# Side-chain requirements of a minibinder against Barnesiella dephospho-CoA kinase

The target was dephospho-CoA kinase from Barnesiella, the enzyme that catalyses the last step of coenzyme A biosynthesis. Its binding site brought together a helix near the N-terminus, a helix near the C-terminus and the loop leading into the latter.

Target sequence: MKRIGITGGIGSGKSVVSNLLRVMGYRVYDTDSEARRLMNTLPQLKAKLCQTFGDDIYAGGTLDRPLLASRVFGHPEQIARLNALVHPAVREDFDRWSQGVRGEFCFVESAILYESHLDRQVDEVWLVTAPESLRIERVQQRSGLSADEVKRRIAAQQGEEERCRQATHVICNDGRESLIATVLSLLNRSR

Starting minibinder, 64 residues: SKREEFSERVLKYLINLWYKNKEDALILLGEEDRKEGEKVKTPEELEKFLRKIIEEMIEILEQR

Structure prediction before any mutation:
Amino acid sequence: MKRIGITGGIGSGKSVVSNLLRVMGYRVYDTDSEARRLMNTLPQLKAKLCQTFGDDIYAGGTLDRPLLASRVFGHPEQIARLNALVHPAVREDFDRWSQGVRGEFCFVESAILYESHLDRQVDEVWLVTAPESLRIERVQQRSGLSADEVKRRIAAQQGEEERCRQATHVICNDGRESLIATVLSLLNRSR
Amino acid sequence: SKREEFSERVLKYLINLWYKNKEDALILLGEEDRKEGEKVKTPEELEKFLRKIIEEMIEILEQR
């Protein structure tokens, strides 16, 4: 069974690719939702988060995400401490999850595939890209942010040229070629 | 068959997406099919249009 990582920057449309794959019958591990689940359910992770960021982040019975965010936002060293706890837990959970999947493929969707080192646990990486103008338009429609603010968020996601070179396949989600046909072609080549 | 089940799942997804946000559905199809899709007016026309596209895509992949 082959494990495939799906990644892409803000506004690229990686979730559209993931949803299409789910419709086609494939299992896709969503790192954002699964990380949130692990932080609320995994006793060893909860204990370490409490030791690092304070017990009060669980005072209401589940993780107080705004409180945790307030303790890490704007503090790169605290973000690094949080990531050092969460990324290994997600990688281990994905590995266990993938062992329970039947069939020829399973997928993991992550905006931070390379940063979290999940790329080392997959056989192929599919990078979803789109022209900057389309990415800005898409993000503005969903968020209400200004074009300049969206540009700054896209610029903060550095390394796009390197990501393209590292990816096994690049999916250009620009509306010229059918995304469905592209995904079907990649599935056939990855067999 | 597995092919028919696959085709029906994709068809159902595209129909639902079309009614939720037509532009999101059209982006998935590619440029020439989008132009044809703009002529679609009825639910029956939509199903026929999308089914044709899905089957054409599958046929191309099977020929390779």
């Amino acid at each position: 069974m082959k494990r495939i990582g799906i990644t892409g920057g803000i506004g690229s449309g990686k979730s559209v690719v993931s949803n299409l794959l789910r419709v086609m019958g494939y299992r896709v591990y969503d790192t954002d939702s699964e990380a949130r689940r692990l932080m609320n359910t995994l006793p060893q992770l909860k204990a370490k988060l409490c030791q690092t960021f304070g017990d009060d982040i669980y005072a209401g019975g589940t993780l107080d995400r705004p409180l945790l965010a307030s303790r890490v936002f704007g503090h790169p060293e605290q973000i690094a401490r949080l990531n050092a706890l969460v990324h290994p837990a997600v990688r281990e959970d994905f590995d266990r999850w993938s062992q329970g999947v039947r069939g020829e493929f399973c997928f993991v969707e992550s905006a931070i595939l390379y940063e979290s080192h999940l790329d080392r646990q997959v056989d192929e990486v599919w990078l979803v890209t789109a022209p900057e103008s389309l990415r800005i338009e898409r993000v503005q429609q969903r968020s209400g942010l200004s074009a300049d603010e969206v540009k700054r968020r896209i610029a903060a996601q550095q390394g796009e040229e390197e990501r393209c070179r590292q990816a096994t396949h690049v999916i250009c989600n620009d509306g010229r070629e059918s995304l469905i046909a592209t995904v079907l072609s990649l599935l056939n080549r990855s067999r | 068959s597995k092919r028919e089940e696959f085709s029906e799942r994709v068809l159902k997804y595209l129909i639902n997406l079309w009614y939720k946000n037509k532009e999101d559905a059209l982006i998935l199809l590619g440029e020439e099919d989008r132009k044809e899709g703009e002529k679609v007016k009825t639910p029956e026309e939509l199903e026929k249009f999308l089914r044709k596209i899905i089957e054409e895509m599958i046929e191309i992949l099977e020929q390779r």

On the target, Val16, Leu20, Val23 and Met24 lined the first of these helices, Leu179, Ile180, Ala181 and Leu184 lined the second, and the loop included Asn173 to Ser178. Every structure and binding outcome described here was predicted by computation rather than measured. In each round, a variant was compared with the working design, meaning the best sequence up to that point.

## The target loop and its neighbouring helices

Round 1 combined Arg9Val and Gly30Lys, and predicted binding was greatly reduced. In binder helix 1, Arg9 had hydrogen-bonded to the backbone of target Val23 and Met24, while Gly30, in a binder loop, had grazed target residues Gly175 to Ser178. The variant could not be placed reliably on the target, and the effects of the two substitutions could not be separated.

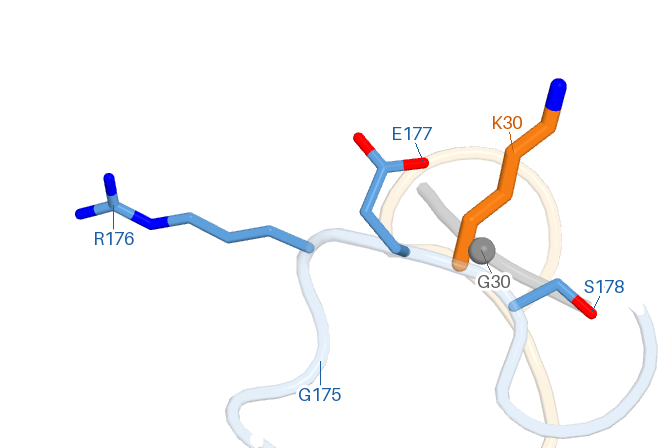
Gly30Lys beside target Gly175, Arg176, Glu177 and Ser178, with the old residue in gray, the new in orange and the target's residues in blue. Only one of the repeated predictions is pictured each time, with dashes for its possible hydrogen bonds; a bond that most other predictions lack is treated as absent in the text.

Met57Leu, in round 2, was predicted to be neutral. From binder helix 4, leucine kept methionine's packing against target Ile180 and Ala181 and also reached Leu184, which in turn lost its contact with binder Leu61. The hydrophobic packing seemed merely to have been redistributed, and Met57 was retained.

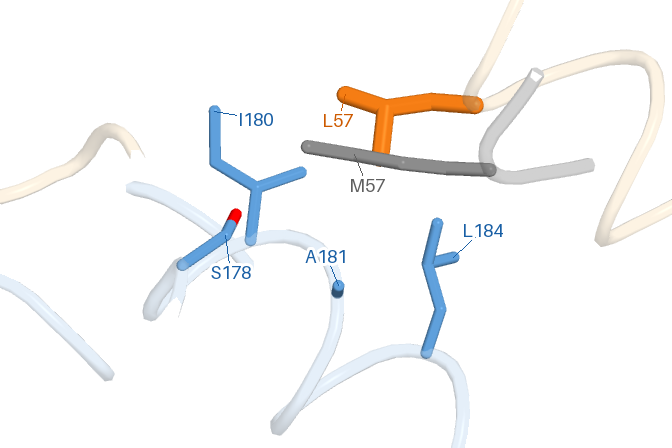
Met57Leu with target Ile180, Ala181 and Leu184.

Round 3 tested Leu28Met in binder helix 2 and left predicted binding unchanged. Leucine had rested against target Val16, Leu179 and Ile180, with its backbone hydrogen-bonded to Ser178 and Leu179. Methionine preserved all of this and added target Leu20, suggesting that a flexible hydrophobic chain served equally well. The starting sequence remained the working design.

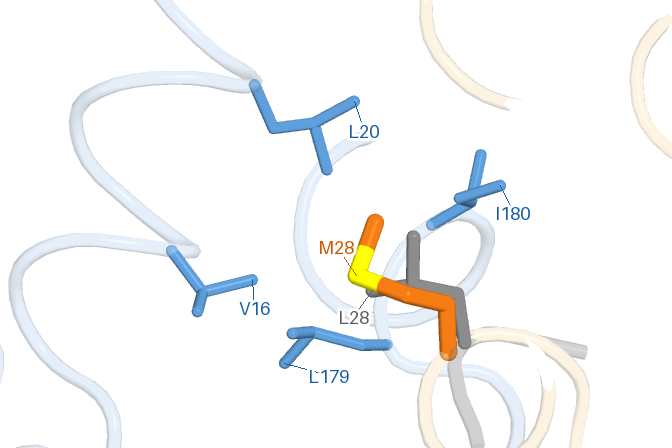
Leu28Met among target Val16, Leu20, Leu179 and Ile180.

With Ile27Met in round 4, the modelled interaction became much stronger. Isoleucine had only brushed target Arg138, Asn173 and Gly175, whereas methionine packed against Val16, Arg138 and Asn173, probably because its longer, unbranched chain could reach further. Binder Asp24 also met target Val16, binder Ile60 met target Leu184, and binder Leu28 gained a backbone hydrogen bond with target Ile180, although helix 1 gave up some contacts. Met27 was carried forward.

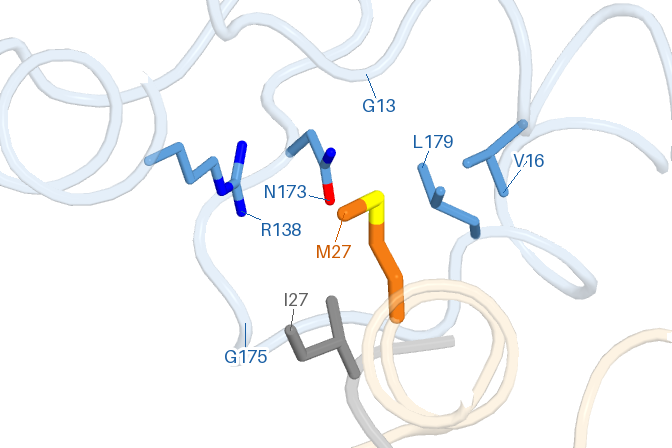
Ile27Met with target Val16, Arg138, Asn173 and Gly175.

## Binder helices 1 and 2 along the Val16 to Met24 surface of the target

Arg9His, tried in round 5, was predicted to be deleterious and was not kept. Histidine lay against target Val23 but did not reproduce arginine's hydrogen bond to that residue's backbone. This difference alone did not establish the cause of the decline.

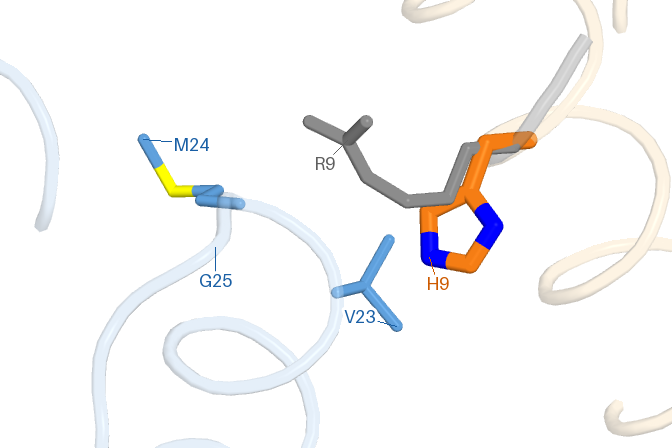
Arg9His beside target Val23, Met24 and Gly25.

Round 6 paired Tyr13Val with Leu28Gly, giving a variant far less likely to bind, by the model. Binder Tyr13 had covered target Asn19 and Val23, and binder Leu28 had sat among target Val16, Leu20, Leu179 and Ile180. No dependable complex emerged with the smaller residues. Lost hydrophobic surface was a plausible cause, as was glycine's tendency to destabilise helices, but neither substitution could be singled out.

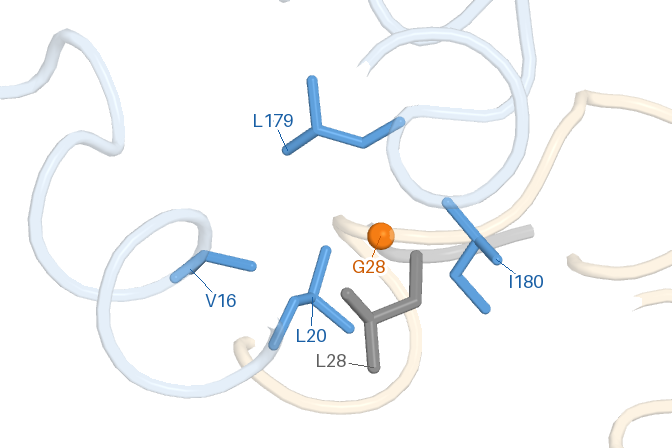
Leu28Gly with target Val16, Leu20, Leu179 and Ile180.

In round 7, Arg9Asp left predicted binding about the same. Aspartate reversed the charge, lost the hydrogen bond to target Val23 and made only glancing contact there. That bond therefore appeared dispensable, leaving the cost of histidine unexplained. The working design kept Arg9.

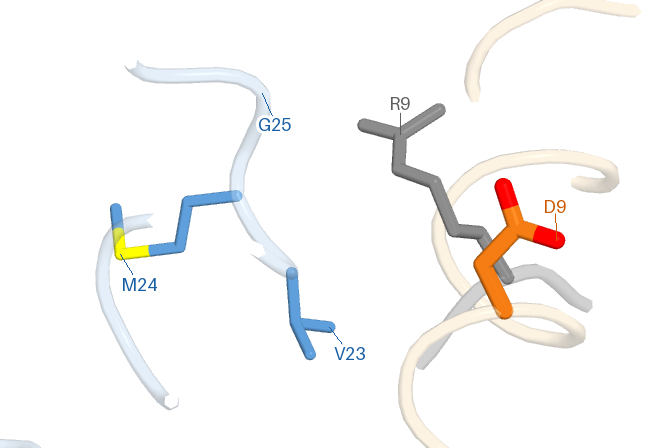
Arg9Asp near target Val23, Met24 and Gly25.

Asp24Glu and Glu31Asp were made together in round 8, and the modelled interaction weakened. The longer binder Glu24 largely lost aspartate's packing on target Val16. In binder helix 3, Asp31 packed against target Arg176 and formed a backbone hydrogen bond with it, where glutamate had hardly made contact. Elsewhere, helix 1 gained some contacts, but binder Met27 left target Asn173 and binder Leu28 lost its bond to target Ile180. Preserving charge was evidently insufficient, though the responsible substitution was not isolated.

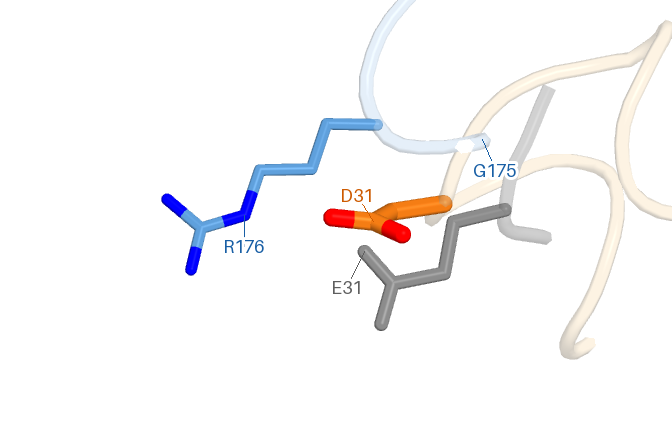
Glu31Asp beside target Gly175 and Arg176.

Round 9 introduced Leu28Val, which was predicted to be neutral. Valine held on to target Leu179 and Ile180 but no longer reached Val16 or Leu20. The binder shifted, and its Tyr13 now packed against target Leu20, which may have compensated for the shorter side chain. Leu28 stayed in the working design.

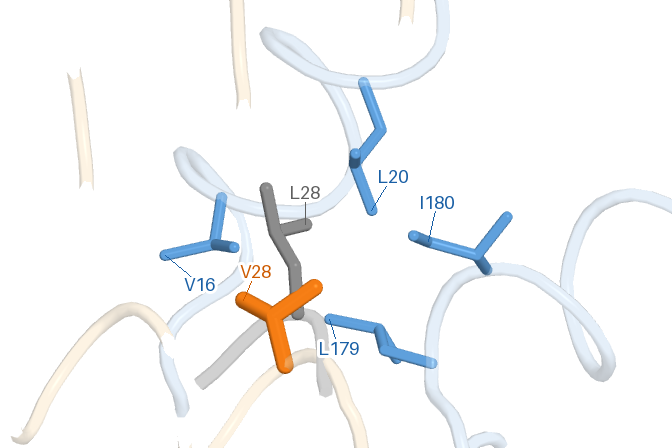
Leu28Val with target Val16, Leu20, Leu179 and Ile180.

Asp24Lys, in round 10, reduced predicted binding. Aspartate had packed against target Val16, whereas lysine found no stable partner. With target Arg138 and Arg142 in this part of the site, a positive charge may have been unfavourable. Length may also have mattered, since glutamate had likewise loosened the Val16 contact.

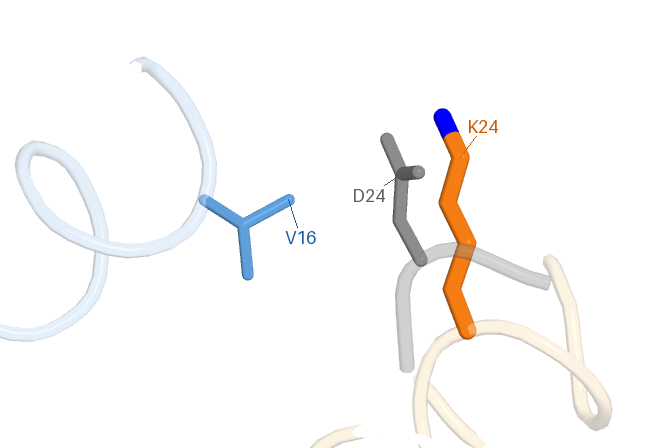
Asp24Lys near target Val16.

After Phe6Asn in round 11, the design was about as likely to bind as before, by the model. The binder's aromatic ring had lain against target Met24, which asparagine scarcely reached. This packing apparently contributed little, or its loss was offset by a regained hydrogen bond from binder Arg9 to the same target residue. Phe6 was retained.

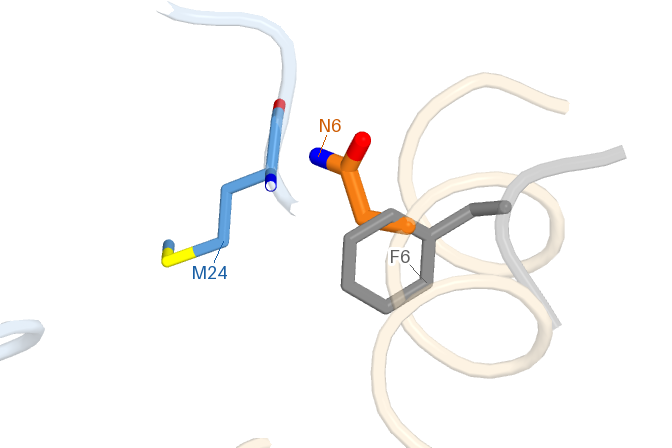
Phe6Asn beside target Met24.

Round 12 tested Val10Arg, and predicted binding improved. Valine had packed only against target Val23, while arginine lay against both Val23 and Met24 and hydrogen-bonded to their backbone. Carbonyl groups at the end of a helix often lack partners, so arginine plausibly suited this spot by pairing a nonpolar stem with a hydrogen-donating tip. Binder Arg9 gave up its own bond there, while binder Leu14 and Leu17 gained contact with target Val23 and Asn19, respectively. Arg10 joined the working design.

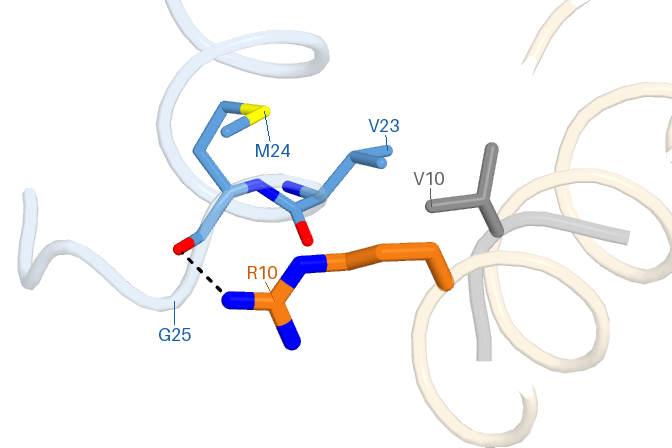
Val10Arg with target Val23, Met24 and Gly25.

## The end of binder helix 2 and its surroundings

Leu28Tyr, in round 13, was predicted to be strongly deleterious. Leucine had fitted among target Val16, Leu20 and Ile180, with backbone hydrogen bonds to Leu179 and Ile180, but tyrosine yielded no convincing bound arrangement. Its rigid, hydroxyl-bearing ring was probably too bulky or too polar for a space that had accepted methionine and valine.

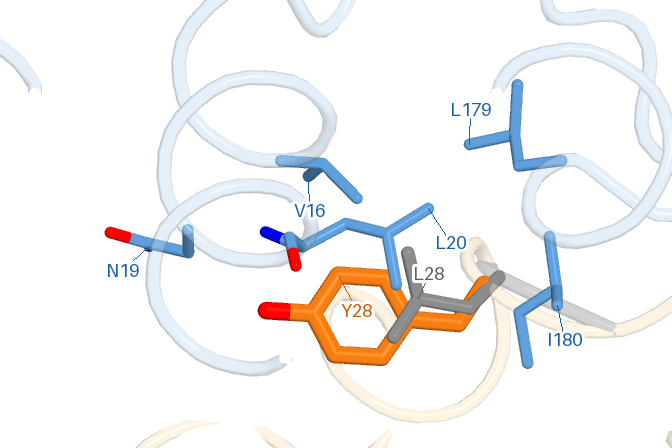
Leu28Tyr among target Val16, Asn19, Leu20, Leu179 and Ile180.

Round 14 introduced Met27Tyr, and the modelled interaction became far weaker. Methionine had packed against target Val16, Arg138 and Asn173, whereas the tyrosine variant had no well-defined position on the target. A likely explanation was that an aromatic ring could not follow the path taken by a slender, flexible chain.

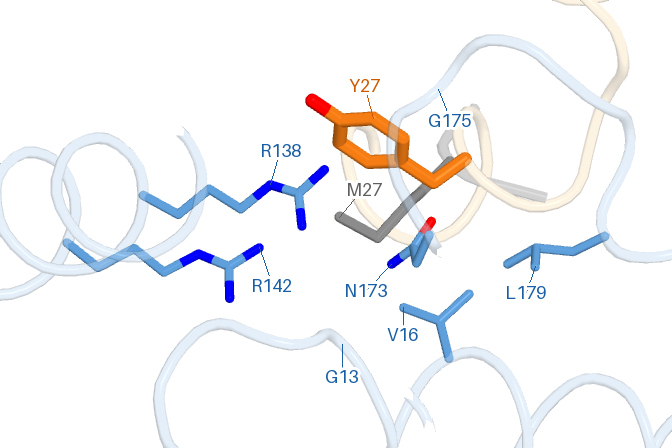
Met27Tyr with target Val16, Arg138, Arg142 and Asn173.

With Leu29Phe in round 15, predicted binding fell sharply. In the loop after binder helix 2, leucine had only skimmed target Glu177, Ser178 and Ile180. Phenylalanine packed against Ile180, but binder Arg10 lost its packing on target Met24, binder Met27 left target Asn173, and binder Glu31 lost its backbone bond to target Arg176. The ring may have made its local contact at the expense of the wider fit.

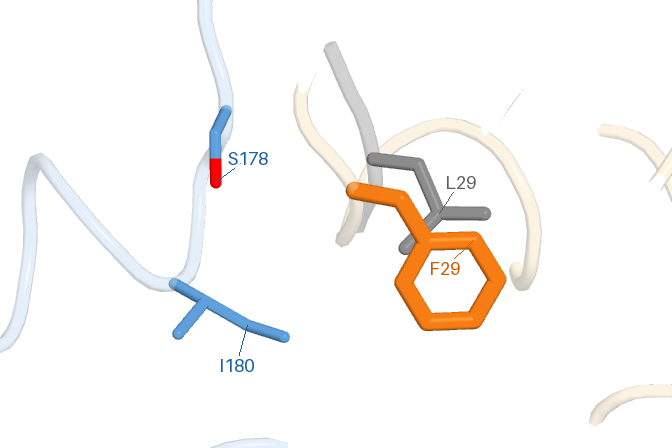
Leu29Phe beside target Ser178 and Ile180.

Round 16 combined Tyr13Arg and Met27Gln, a pair predicted to be beneficial. Binder Arg13 kept tyrosine's packing on target Val23 and added a hydrogen bond to its backbone. Binder Gln27 remained against target Val16 and Asn173, exchanging methionine's contact with Arg138 for a hydrogen bond to Asn173. Both substitutions were carried forward, although this comparison could not divide the credit.

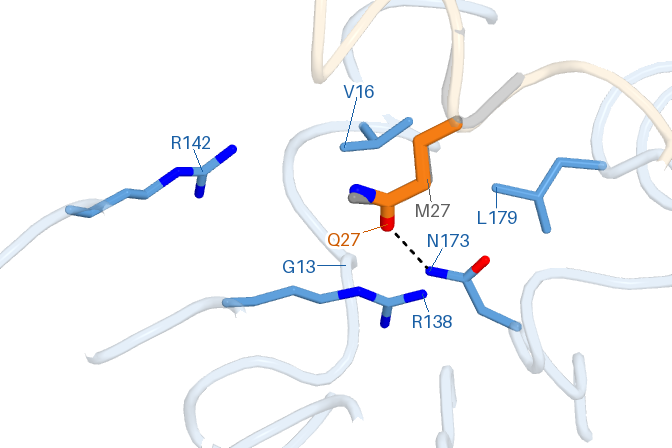
Met27Gln with target Val16, Arg138, Arg142 and Asn173.

Leu28Thr, in round 17, made the design much less likely to bind, by the model. Threonine kept the backbone hydrogen bonds and the packing on target Leu20 and Ile180, but lost Val16. Binder Phe6 also left target Met24, and binder Ile60 lost a hydrogen bond to target Asn188. Because the similarly sized valine had been tolerated, albeit in an earlier working design, a hydroxyl in hydrophobic surroundings was a likelier cause than size.

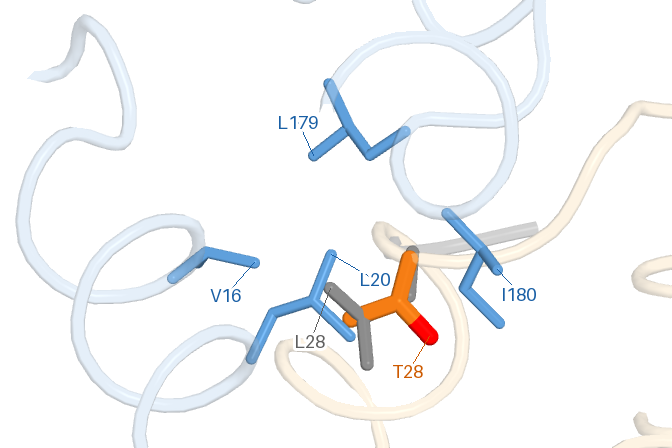
Leu28Thr among target Val16, Leu20, Leu179 and Ile180.

In round 18, Gln27Met left predicted binding essentially unchanged, and Gln27 was kept. Methionine recovered the packing on target Arg138 and gave up the hydrogen bond to Asn173, apparently an even trade. Since this variant still carried binder Arg13, the gain in round 16 was most reasonably attributed to Tyr13Arg.

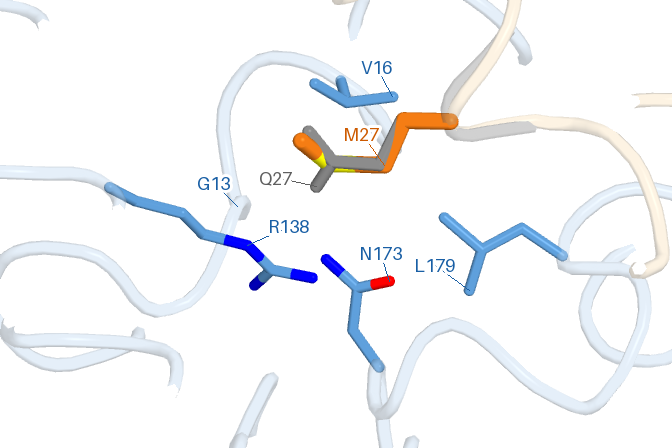
Gln27Met with target Val16, Arg138 and Asn173.

## The interface as a whole

The best design overall was that of round 16, which differed from the start by Val10Arg, Tyr13Arg and Ile27Gln. Its predicted binding was greatly improved over the start, and its interface was modelled with confidence.

Final sequence: SKREEFSERRLKRLINLWYKNKEDALQLLGEEDRKEGEKVKTPEELEKFLRKIIEEMIEILEQR

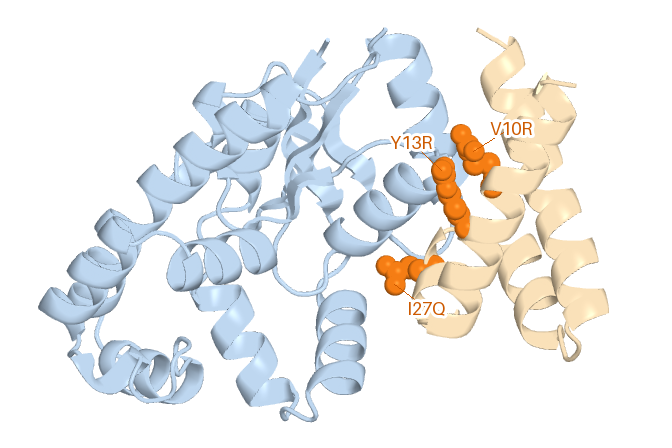
The final complex, with the target in pale blue, the binder in pale orange and the side chains that differ from the start as orange spheres.

At the centre of the interface, the predictions favoured a nonpolar, nonaromatic residue at binder position 28, set among target Val16, Leu20 and Ile180 with its backbone bonded to Leu179 and Ile180. Leucine, methionine and valine all served. Binder position 27 was best filled by a long, unbranched chain, either methionine or glutamine, reaching target Val16 and Asn173. Aspartate was preferred at binder position 24, where in the final model it packed against target Val16 and formed a salt bridge with Arg142.

Along binder helix 1, the predictions favoured arginine at positions 10 and 13, where it could both pack and donate hydrogen bonds around target Val23 and Met24. The binder was more tolerant at position 6, which accepted asparagine, and at position 57, which accepted leucine. The binder residues to avoid, by the model, were tyrosine at 27 or 28, threonine at 28, phenylalanine at 29 and, less severely, lysine at 24 and histidine at 9.